Q: The target is the HTH-type transcriptional regulator GalS from Ruminococcus gnavus: MLIPIPVVLLDAYFETVPCNCVLINNVQGAYLAARHLIRSCKTQPGYLRSSYQISNFAERSSGFYKAIRASGMSSSRSIVHSLTPSMEGAYADMLEIIKNEEELASCYFADNDLIAVGAIKALKENGYRIPQDIGIVGFDNLPLGSVIEPALTTIHVPKQYMGEAAAQKLIDLLHTPGQPPTKTEVSTMLVKRGTV

The starting nanobody, numbered sequentially along its chain, is: QVQLQESGGGLVQAGGSLRLSCTYSGQTSRILRMGWFRQAPGKERETVATISFIRGSTQYADAVKGRFTISRDNAKDTVYLEMNSLKPEDTAVYYCASRGLNTPPGEYSNWGQGTQVTVSS

Computed backbone of the complex, before any changes:
Amino acid sequence: MLIPIPVVLLDAYFETVPCNCVLINNVQGAYLAARHLIRSCKTQPGYLRSSYQISNFAERSSGFYKAIRASGMSSSRSIVHSLTPSMEGAYADMLEIIKNEEELASCYFADNDLIAVGAIKALKENGYRIPQDIGIVGFDNLPLGSVIEPALTTIHVPKQYMGEAAAQKLIDLLHTPGQPPTKTEVSTMLVKRGTV
Amino acid sequence: QVQLQESGGGLVQAGGSLRLSCTYSGQTSRILRMGWFRQAPGKERETVATISFIRGSTQYADAVKGRFTISRDNAKDTVYLEMNSLKPEDTAVYYCASRGLNTPPGEYSNWGQGTQVTVSS
Repeated sequence: MLIPIPVVLLDAYFETVPCNCVLINNVQGAYLAARHLIRSCKTQPGYLRSSYQISNFAERSSGFYKAIRASGMSSSRSIVHSLTPSMEGAYADMLEIIKNEEELASCYFADNDLIAVGAIKALKENGYRIPQDIGIVGFDNLPLGSVIEPALTTIHVPKQYMGEAAAQKLIDLLHTPGQPPTKTEVSTMLVKRGTV
Repeated sequence: QVQLQESGGGLVQAGGSLRLSCTYSGQTSRILRMGWFRQAPGKERETVATISFIRGSTQYADAVKGRFTISRDNAKDTVYLEMNSLKPEDTAVYYCASRGLNTPPGEYSNWGQGTQVTVSS
């Protein structure tokens, strides 16, 4: 007789199948980032959206627009660009946006730090000062954000705690089989640096 | 906010030349494109020439191609419109305008007061 092995998904979930998972609260994180931009920039923030579609980025989009609406602004008026979610890809895509003279916002939320850093590089090379002309907030708190100048304002994801929470959930499932599956979302924090 | 000041307008005979100047100040690092626009009596304002602050690329209305030249002098914070082979139909109030951040392509958010150009036959 085979005994089922408990599984806990980390930073992933199945949308239509019950599963135990530990996730980032992406909505809360993107809401914090957008609210910070609204308070700092005095204009409606734009959005540097990932061209790659996954649930994390869809949820960050929801959080961004929740902050826009909570501030009495129309979500249809945000300036949105789709960028490749890699540093070199986002850089190339942002150069093309600048070259084509597309509408530019005076501040942006970026779906992750790689997009943010790539965009910052393109903007600085074209004479924009960060944050004085254009402010940017990223997401993830990757190490490279702390070594660029100015250092990147971003959303910290507590990855070690998420791993610990997932491990504890596995232990709980071993001791008490038959529990209903749960979805745990771990809150994020704003890390204020120099890009806003 | 960007401040714009036009100068160089006046009366000139057909076939003559004139140079308009637009000095810009304030938050000038946010300028994406500047242009010259004109409005003749009883007509709607129309684009004459524009210049990119990013790439230096220029655009001209068909009616002025080959006769007018837009240019930028960064050292003087000034955009020029060199107008040659002037015609009576070039008579209008000429406006300088700038397009910055949070402004769609083709729209201009900051405008000067205008300078009159009159071309006599």

A: All structures and outcomes here are computed, not measured, with each effect coming from a comparison of predicted interfaces.

Q: What do S29I and R55D do together?

A: The variant ranks about level with the starting design, which remains the reference. In CDR1, Ser29 hydrogen-bonds to the target's Arg129 and Asp133, while in CDR2, Arg55 rests against the target's Lys99. Neither replacement keeps a stable contact, and binder residues Arg30 and Ser52 lose hydrogen bonds. New packing between the binder's Ile54 and the target's Asn126 may compensate.

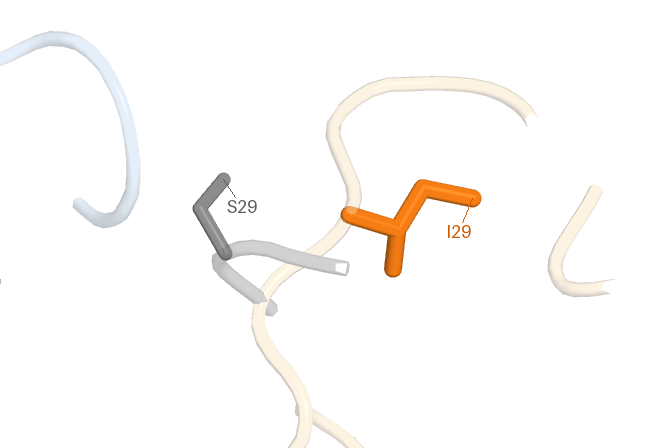
S29I, with the old side chain in gray and the new in orange; target residues, blue in the close-ups, are too distant to appear here. Dashes in these pictures mark polar contacts in a single prediction; the text follows the consensus of the predictions, so the two can differ.

Q: How does S52N fare?

A: It comes out far behind in the prediction. Ser52, in CDR2, hydrogen-bonds to the target's Glu101, and with asparagine the nanobody has no reliable placement. The larger amide may not fit where the small hydroxyl does.

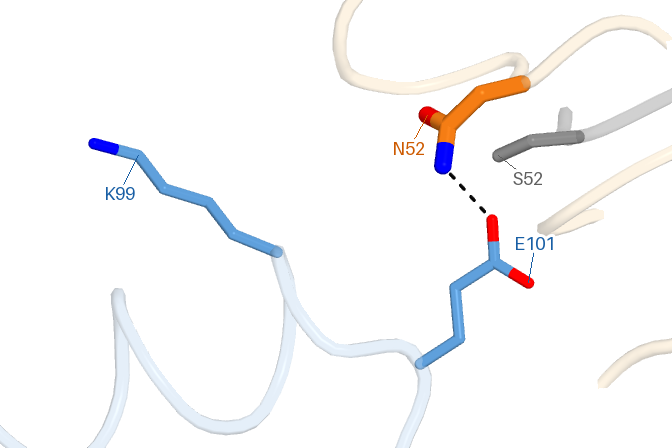
S52N beside target residues Lys99 and Glu101.

Q: And S29R with R30F?

A: The predicted effect is strongly negative, and the docking becomes uncertain. Arg30, in CDR1, forms a salt bridge with the target's Asp133 and hydrogen-bonds to the backbone of Gln132 and Asp133. Phenylalanine can do neither, and arginine at 29 brings positive charge toward the target's Arg129. Either could be responsible.

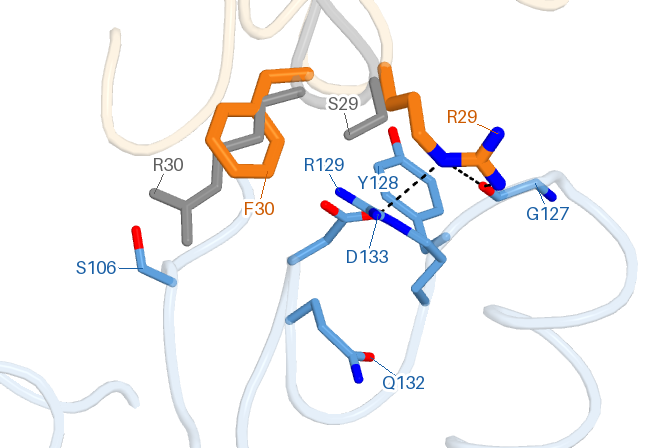
S29R and R30F near the target's Arg129, Gln132 and Asp133.

Q: What about R33Y plus R55Y?

A: This pair ranks far worse, with no dependable binding arrangement. Tyrosine cannot reproduce the salt bridge from CDR1's Arg33 to the target's Glu101. That is a plausible cause, though the side chain facing the target's Lys99 changes too.

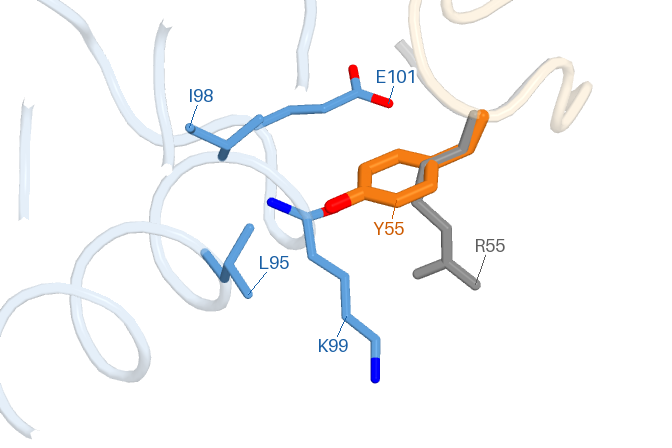
R55Y overlaid on the reference pose, with the target's Ile98 and Lys99.

Q: What happens with R33Q alone?

A: It falls far behind, and the prediction cannot settle on a complex. Glutamine is polar but uncharged, which suggests that the target's Glu101 needs a positive partner at this position.

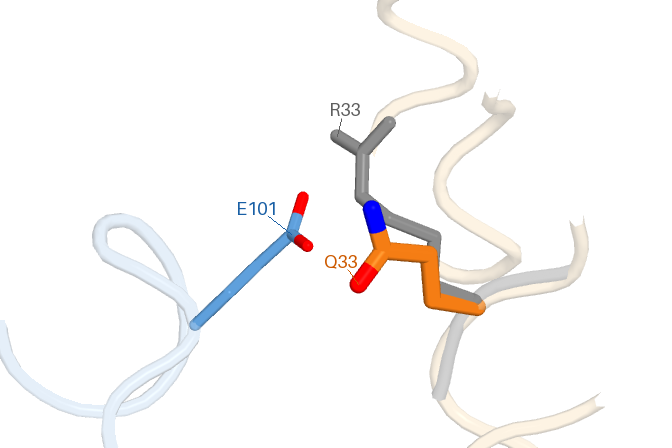
R33Q overlaid on the reference pose, with the target's Glu101.

Q: How does S29K compare?

A: It ranks much worse, and its placement is unreliable. Ser29's hydrogen bonds seemed dispensable in the isoleucine variant, so their loss is an unlikely full explanation. Lysine's length and positive charge near the target's Arg129 may be the problem.

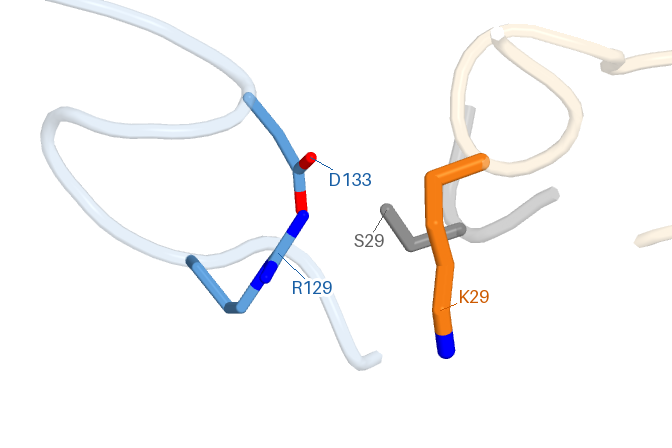
S29K with target residues Arg129 and Asp133.

Q: What does R99D do?

A: Its predicted effect is strongly negative, leaving no clear docking. The binder's Arg99, in CDR3, hydrogen-bonds to the backbone of the target's Glu101. Aspartate cannot donate that bond and is probably repelled by the acidic loop running from Glu101 to Glu103.

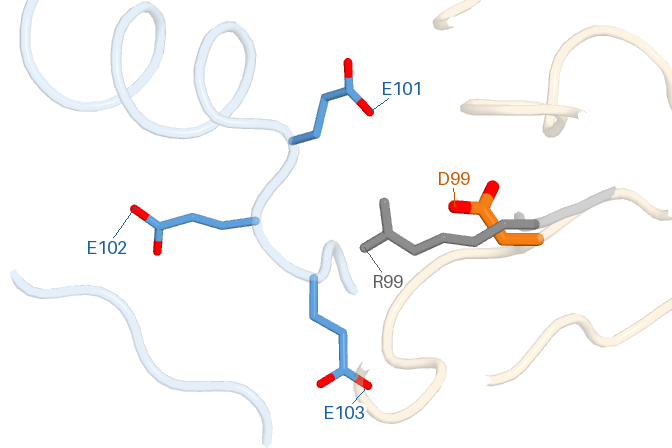
R99D overlaid on the reference pose, with the target's Glu101, Glu102 and Glu103.

Q: And L32F together with I54L?

A: The variant comes out far behind, without a trustworthy pose. Leu32, in CDR1, only grazes the target's Leu104 and Tyr128, while Ile54, in CDR2, packs against its Ile98 and Tyr128. Both replacements stay hydrophobic, so bulk or shape may matter, but their effects cannot be separated.

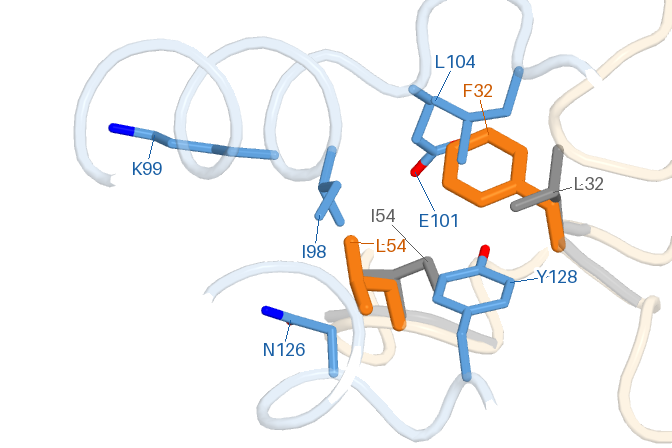
L32F and I54L overlaid on the reference pose, with the target's Ile98, Leu104 and Tyr128.

Q: What is the effect of P105K?

A: It comes out ahead in the prediction and becomes the reference. Pro105, in CDR3, only brushes the target's Glu101 to Glu103, whereas lysine hydrogen-bonds to the backbone of the target's Asn100. That bond, along with positive charge beside the acidic loop, probably outweighs the binder's Arg30 losing its hydrogen bond to Asp133's backbone.

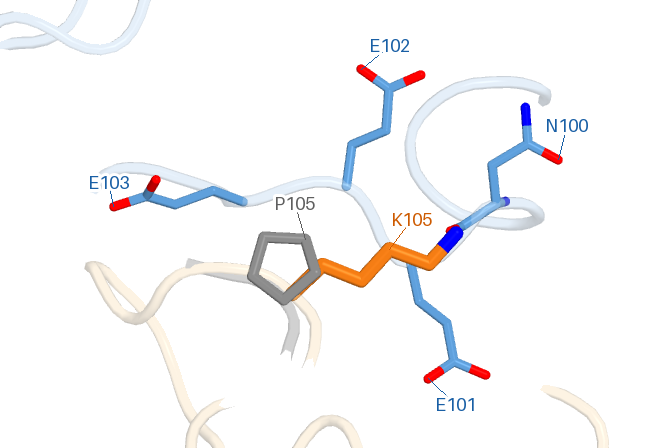
P105K with target residues Asn100 through Glu103.

Q: How do S29E and R99Q fare on that background?

A: They rank far worse, and the nanobody's position becomes uncertain. Glutamate puts negative charge near the target's Asp133, although Arg129 is also close. Glutamine at 99 removes a positive charge facing the acidic loop. Either mutation, or both, could account for the drop.

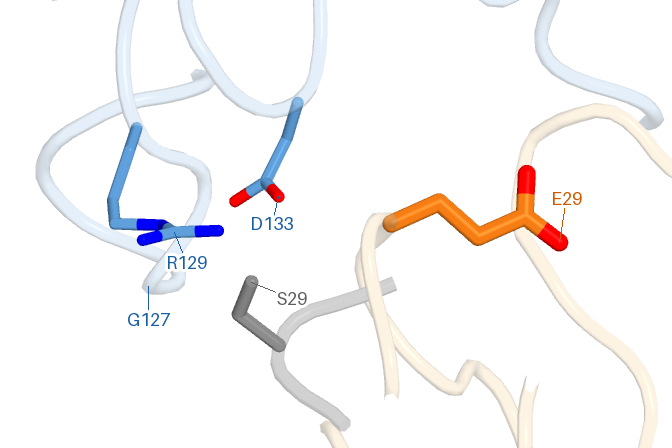
S29E overlaid on the reference pose, with the target's Arg129 and Asp133.

Q: What about L101I?

A: The predicted effect is negative, so the reference stays. The binder's Leu101, in CDR3, packs against the target's Leu104, Ser106 and Ile134. Isoleucine gives up Leu104 and adds Ala105, Tyr128 and Asp133. Meanwhile, the binder's Arg30 trades a backbone hydrogen bond to Gln132 for one to Asp133 and loses its salt bridge. The broader packing apparently does not cover these losses.

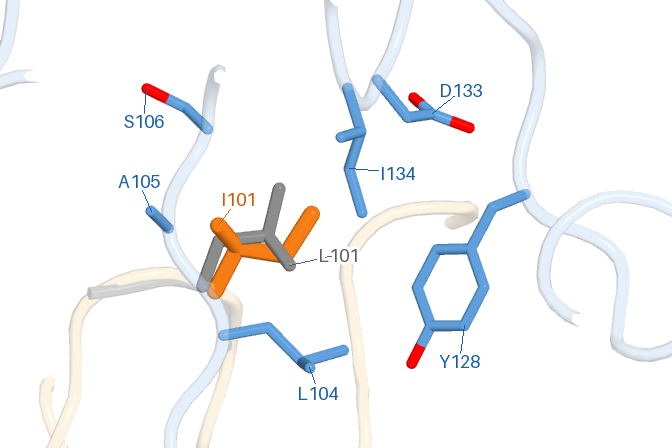
L101I among the target's Leu104, Ser106, Tyr128 and Ile134.

Q: And L101I combined with I54R?

A: This variant ranks better and is the new reference. Where Ile54 packed against the target's Ile98 and Tyr128, arginine lies along Asn126 and Tyr128, hydrogen-bonding to the former's backbone and to the latter. The binder's Ile101 now also reaches the target's Leu104, though Arg30 still loses its salt bridge. Since L101I alone falls behind, the gain points to I54R, whose long side chain offers both packing and hydrogen-bond donors.

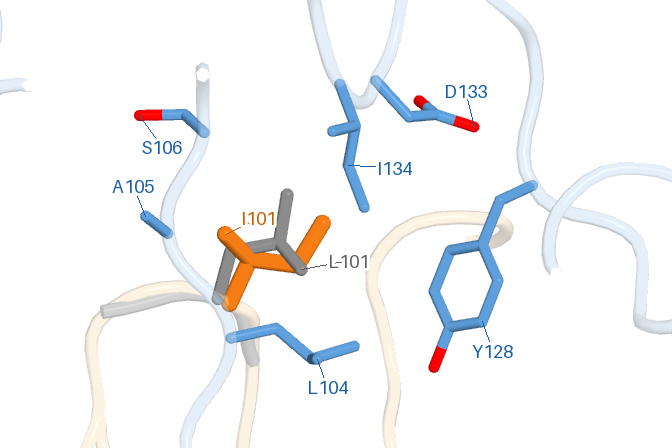
L101I in the double mutant, with the target's Leu104, Ala105, Tyr128 and Ile134.

Q: What do R55F and N102F do?

A: Together they come out far behind. Phe55 extends its packing from the target's Lys99 to Ile98. Asn102, in CDR3, has a backbone-to-backbone hydrogen bond with the target's Leu104 and another bond to Ser106; Phe102 packs in that region but makes neither. CDR1's contacts with the target's Asp133 also rearrange. Losing the polar attachment at 102 may be costly, though this pair cannot establish it.

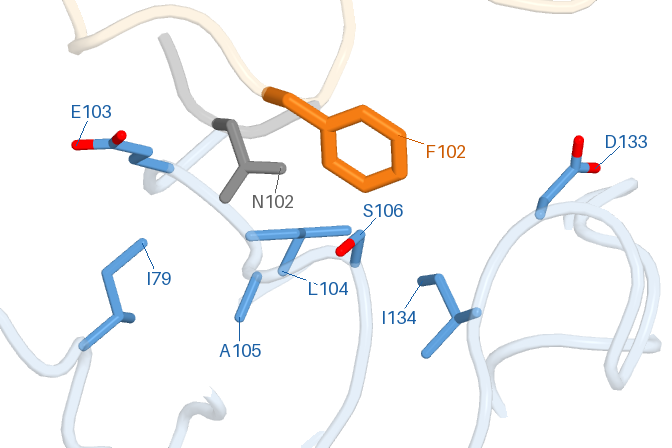
N102F with the target's Leu104, Ala105, Ser106 and Ile134.

Q: How about R55S with K105Y?

A: The predicted effect is strongly negative, and the nanobody shifts on the target. Ser55 hardly reaches the target's Lys99. Tyr105 gives up lysine's bond to the target's Asn100, instead bonding to Glu101's backbone and packing against Glu103. The binder's Arg30 regains its salt bridge but ends up near the like-charged target residue Arg129. Lost packing, lost charge and the shift may all contribute.

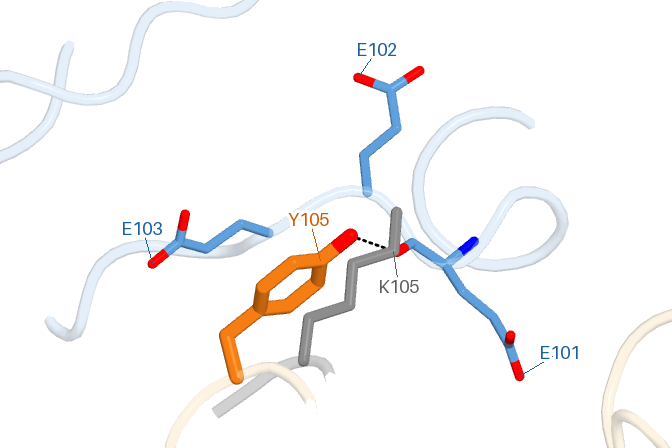
K105Y with the old binder overlaid on the new pose, beside the target's Glu101 to Glu103.

Q: And R33Y with I101N?

A: The variant ranks far worse, with no convincing complex. The salt bridge to the target's Glu101 is removed again, and a polar amide replaces the isoleucine nestled against its Leu104, Tyr128 and Ile134. Both changes plausibly hurt.

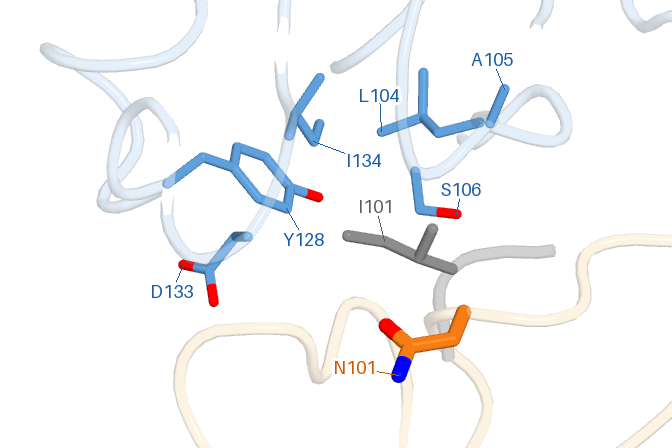
I101N overlaid on the reference pose, with the target's Leu104, Tyr128 and Ile134.

Q: What comes of L32V plus R55F?

A: The pair comes out ahead, and both mutations enter the reference. Val32 packs against the target's Glu101, which leucine only skimmed. Phe55 covers the target's helical Ile98 and Lys99, offering a hydrophobic face and removing a positive charge beside the lysine. The binder's Ile101 loses some packing. Neither mutation can take sole credit, but the result makes N102F the likelier cause of the earlier drop with R55F.

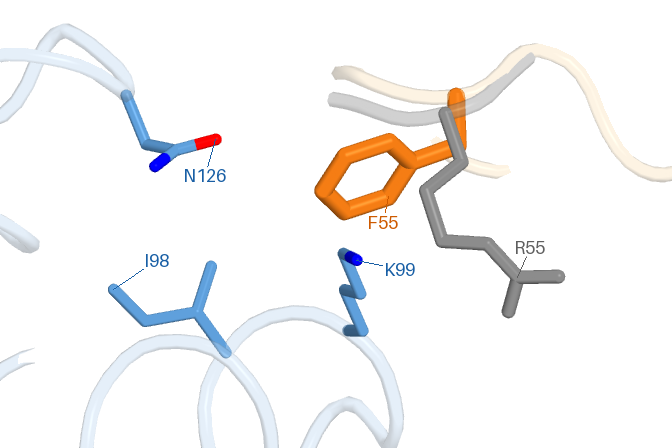
R55F with target residues Ile98, Lys99 and Asn126.

Q: How do V32Y and R54Y compare?

A: They land far behind, and no pose is reliable. Tyrosine may be too bulky where Val32 meets the target's Glu101, and at 54 it is unlikely to reproduce arginine's hydrogen bonds to the target's Asn126 and Tyr128. Their separate shares are unknown.

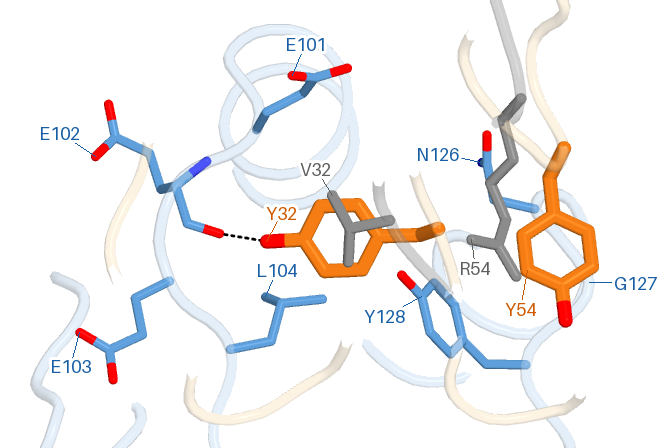
V32Y and R54Y with the target's Glu101, Asn126 and Tyr128.

Q: What does R33D do?

A: It ranks far worse. The salt bridge becomes a close approach of like charges, with aspartate beside the target's Glu101. Binder residues Arg54 and Ile101 also lose packing against the target's Asn126 and Leu104, respectively. This reinforces the inference that position 33 needs positive charge.

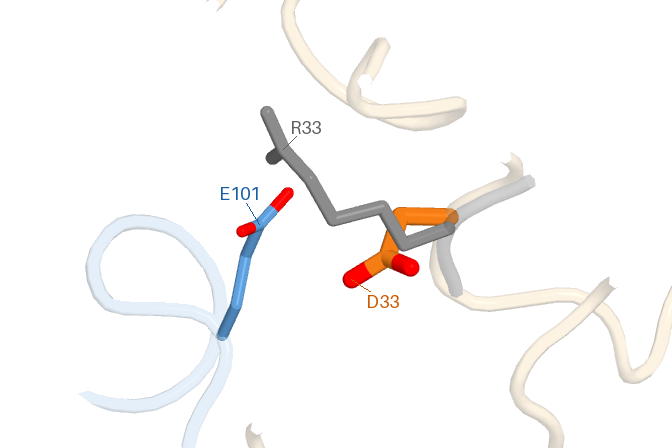
R33D beside the target's Glu101.

Q: Which design is best overall?

A: The one carrying L32V, I54R, R55F, L101I and P105K, which ranks far better than the start and has a confidently predicted interface.

Its sequence is: QVQLQESGGGLVQAGGSLRLSCTYSGQTSRIVRMGWFRQAPGKERETVATISFRFGSTQYADAVKGRFTISRDNAKDTVYLEMNSLKPEDTAVYYCASRGINTPKGEYSNWGQGTQVTVSS

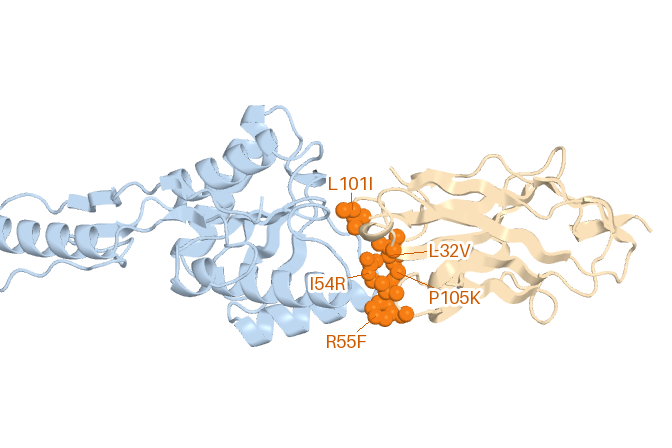
The final complex, with the target in pale blue, the binder in pale orange and the mutated side chains as orange spheres.

Q: What does this target want from a binder?

A: The predictions favor positive and hydrogen-bonding groups around the target's acidic loop. On the binder, that means Arg33 for the salt bridge to Glu101, a small hydroxyl at 52, and Arg99 and Lys105 to reach the backbone of Glu101 and Asn100.

They also favor arginine at 54 against the target's Asn126 and Tyr128 and, as a pair, compact Val32 with aromatic Phe55 over its Ile98 and Lys99. In CDR3, the best design keeps an aliphatic residue at 101 against the target's Leu104 and Tyr128, and Asn102 hydrogen-bonding to its Thr43, Leu104 and Ser106. Binder residues Ser29 and Arg30 meet the target's Asp133, though their exact bonds vary.

The clearest things to avoid are removing the positive charge at 33, aspartate at 99, asparagine at 52 and lysine at 29. Aromatic side chains at 30, 32, 54, 102 and 105 also fare poorly in the predictions, but each appears only alongside another mutation.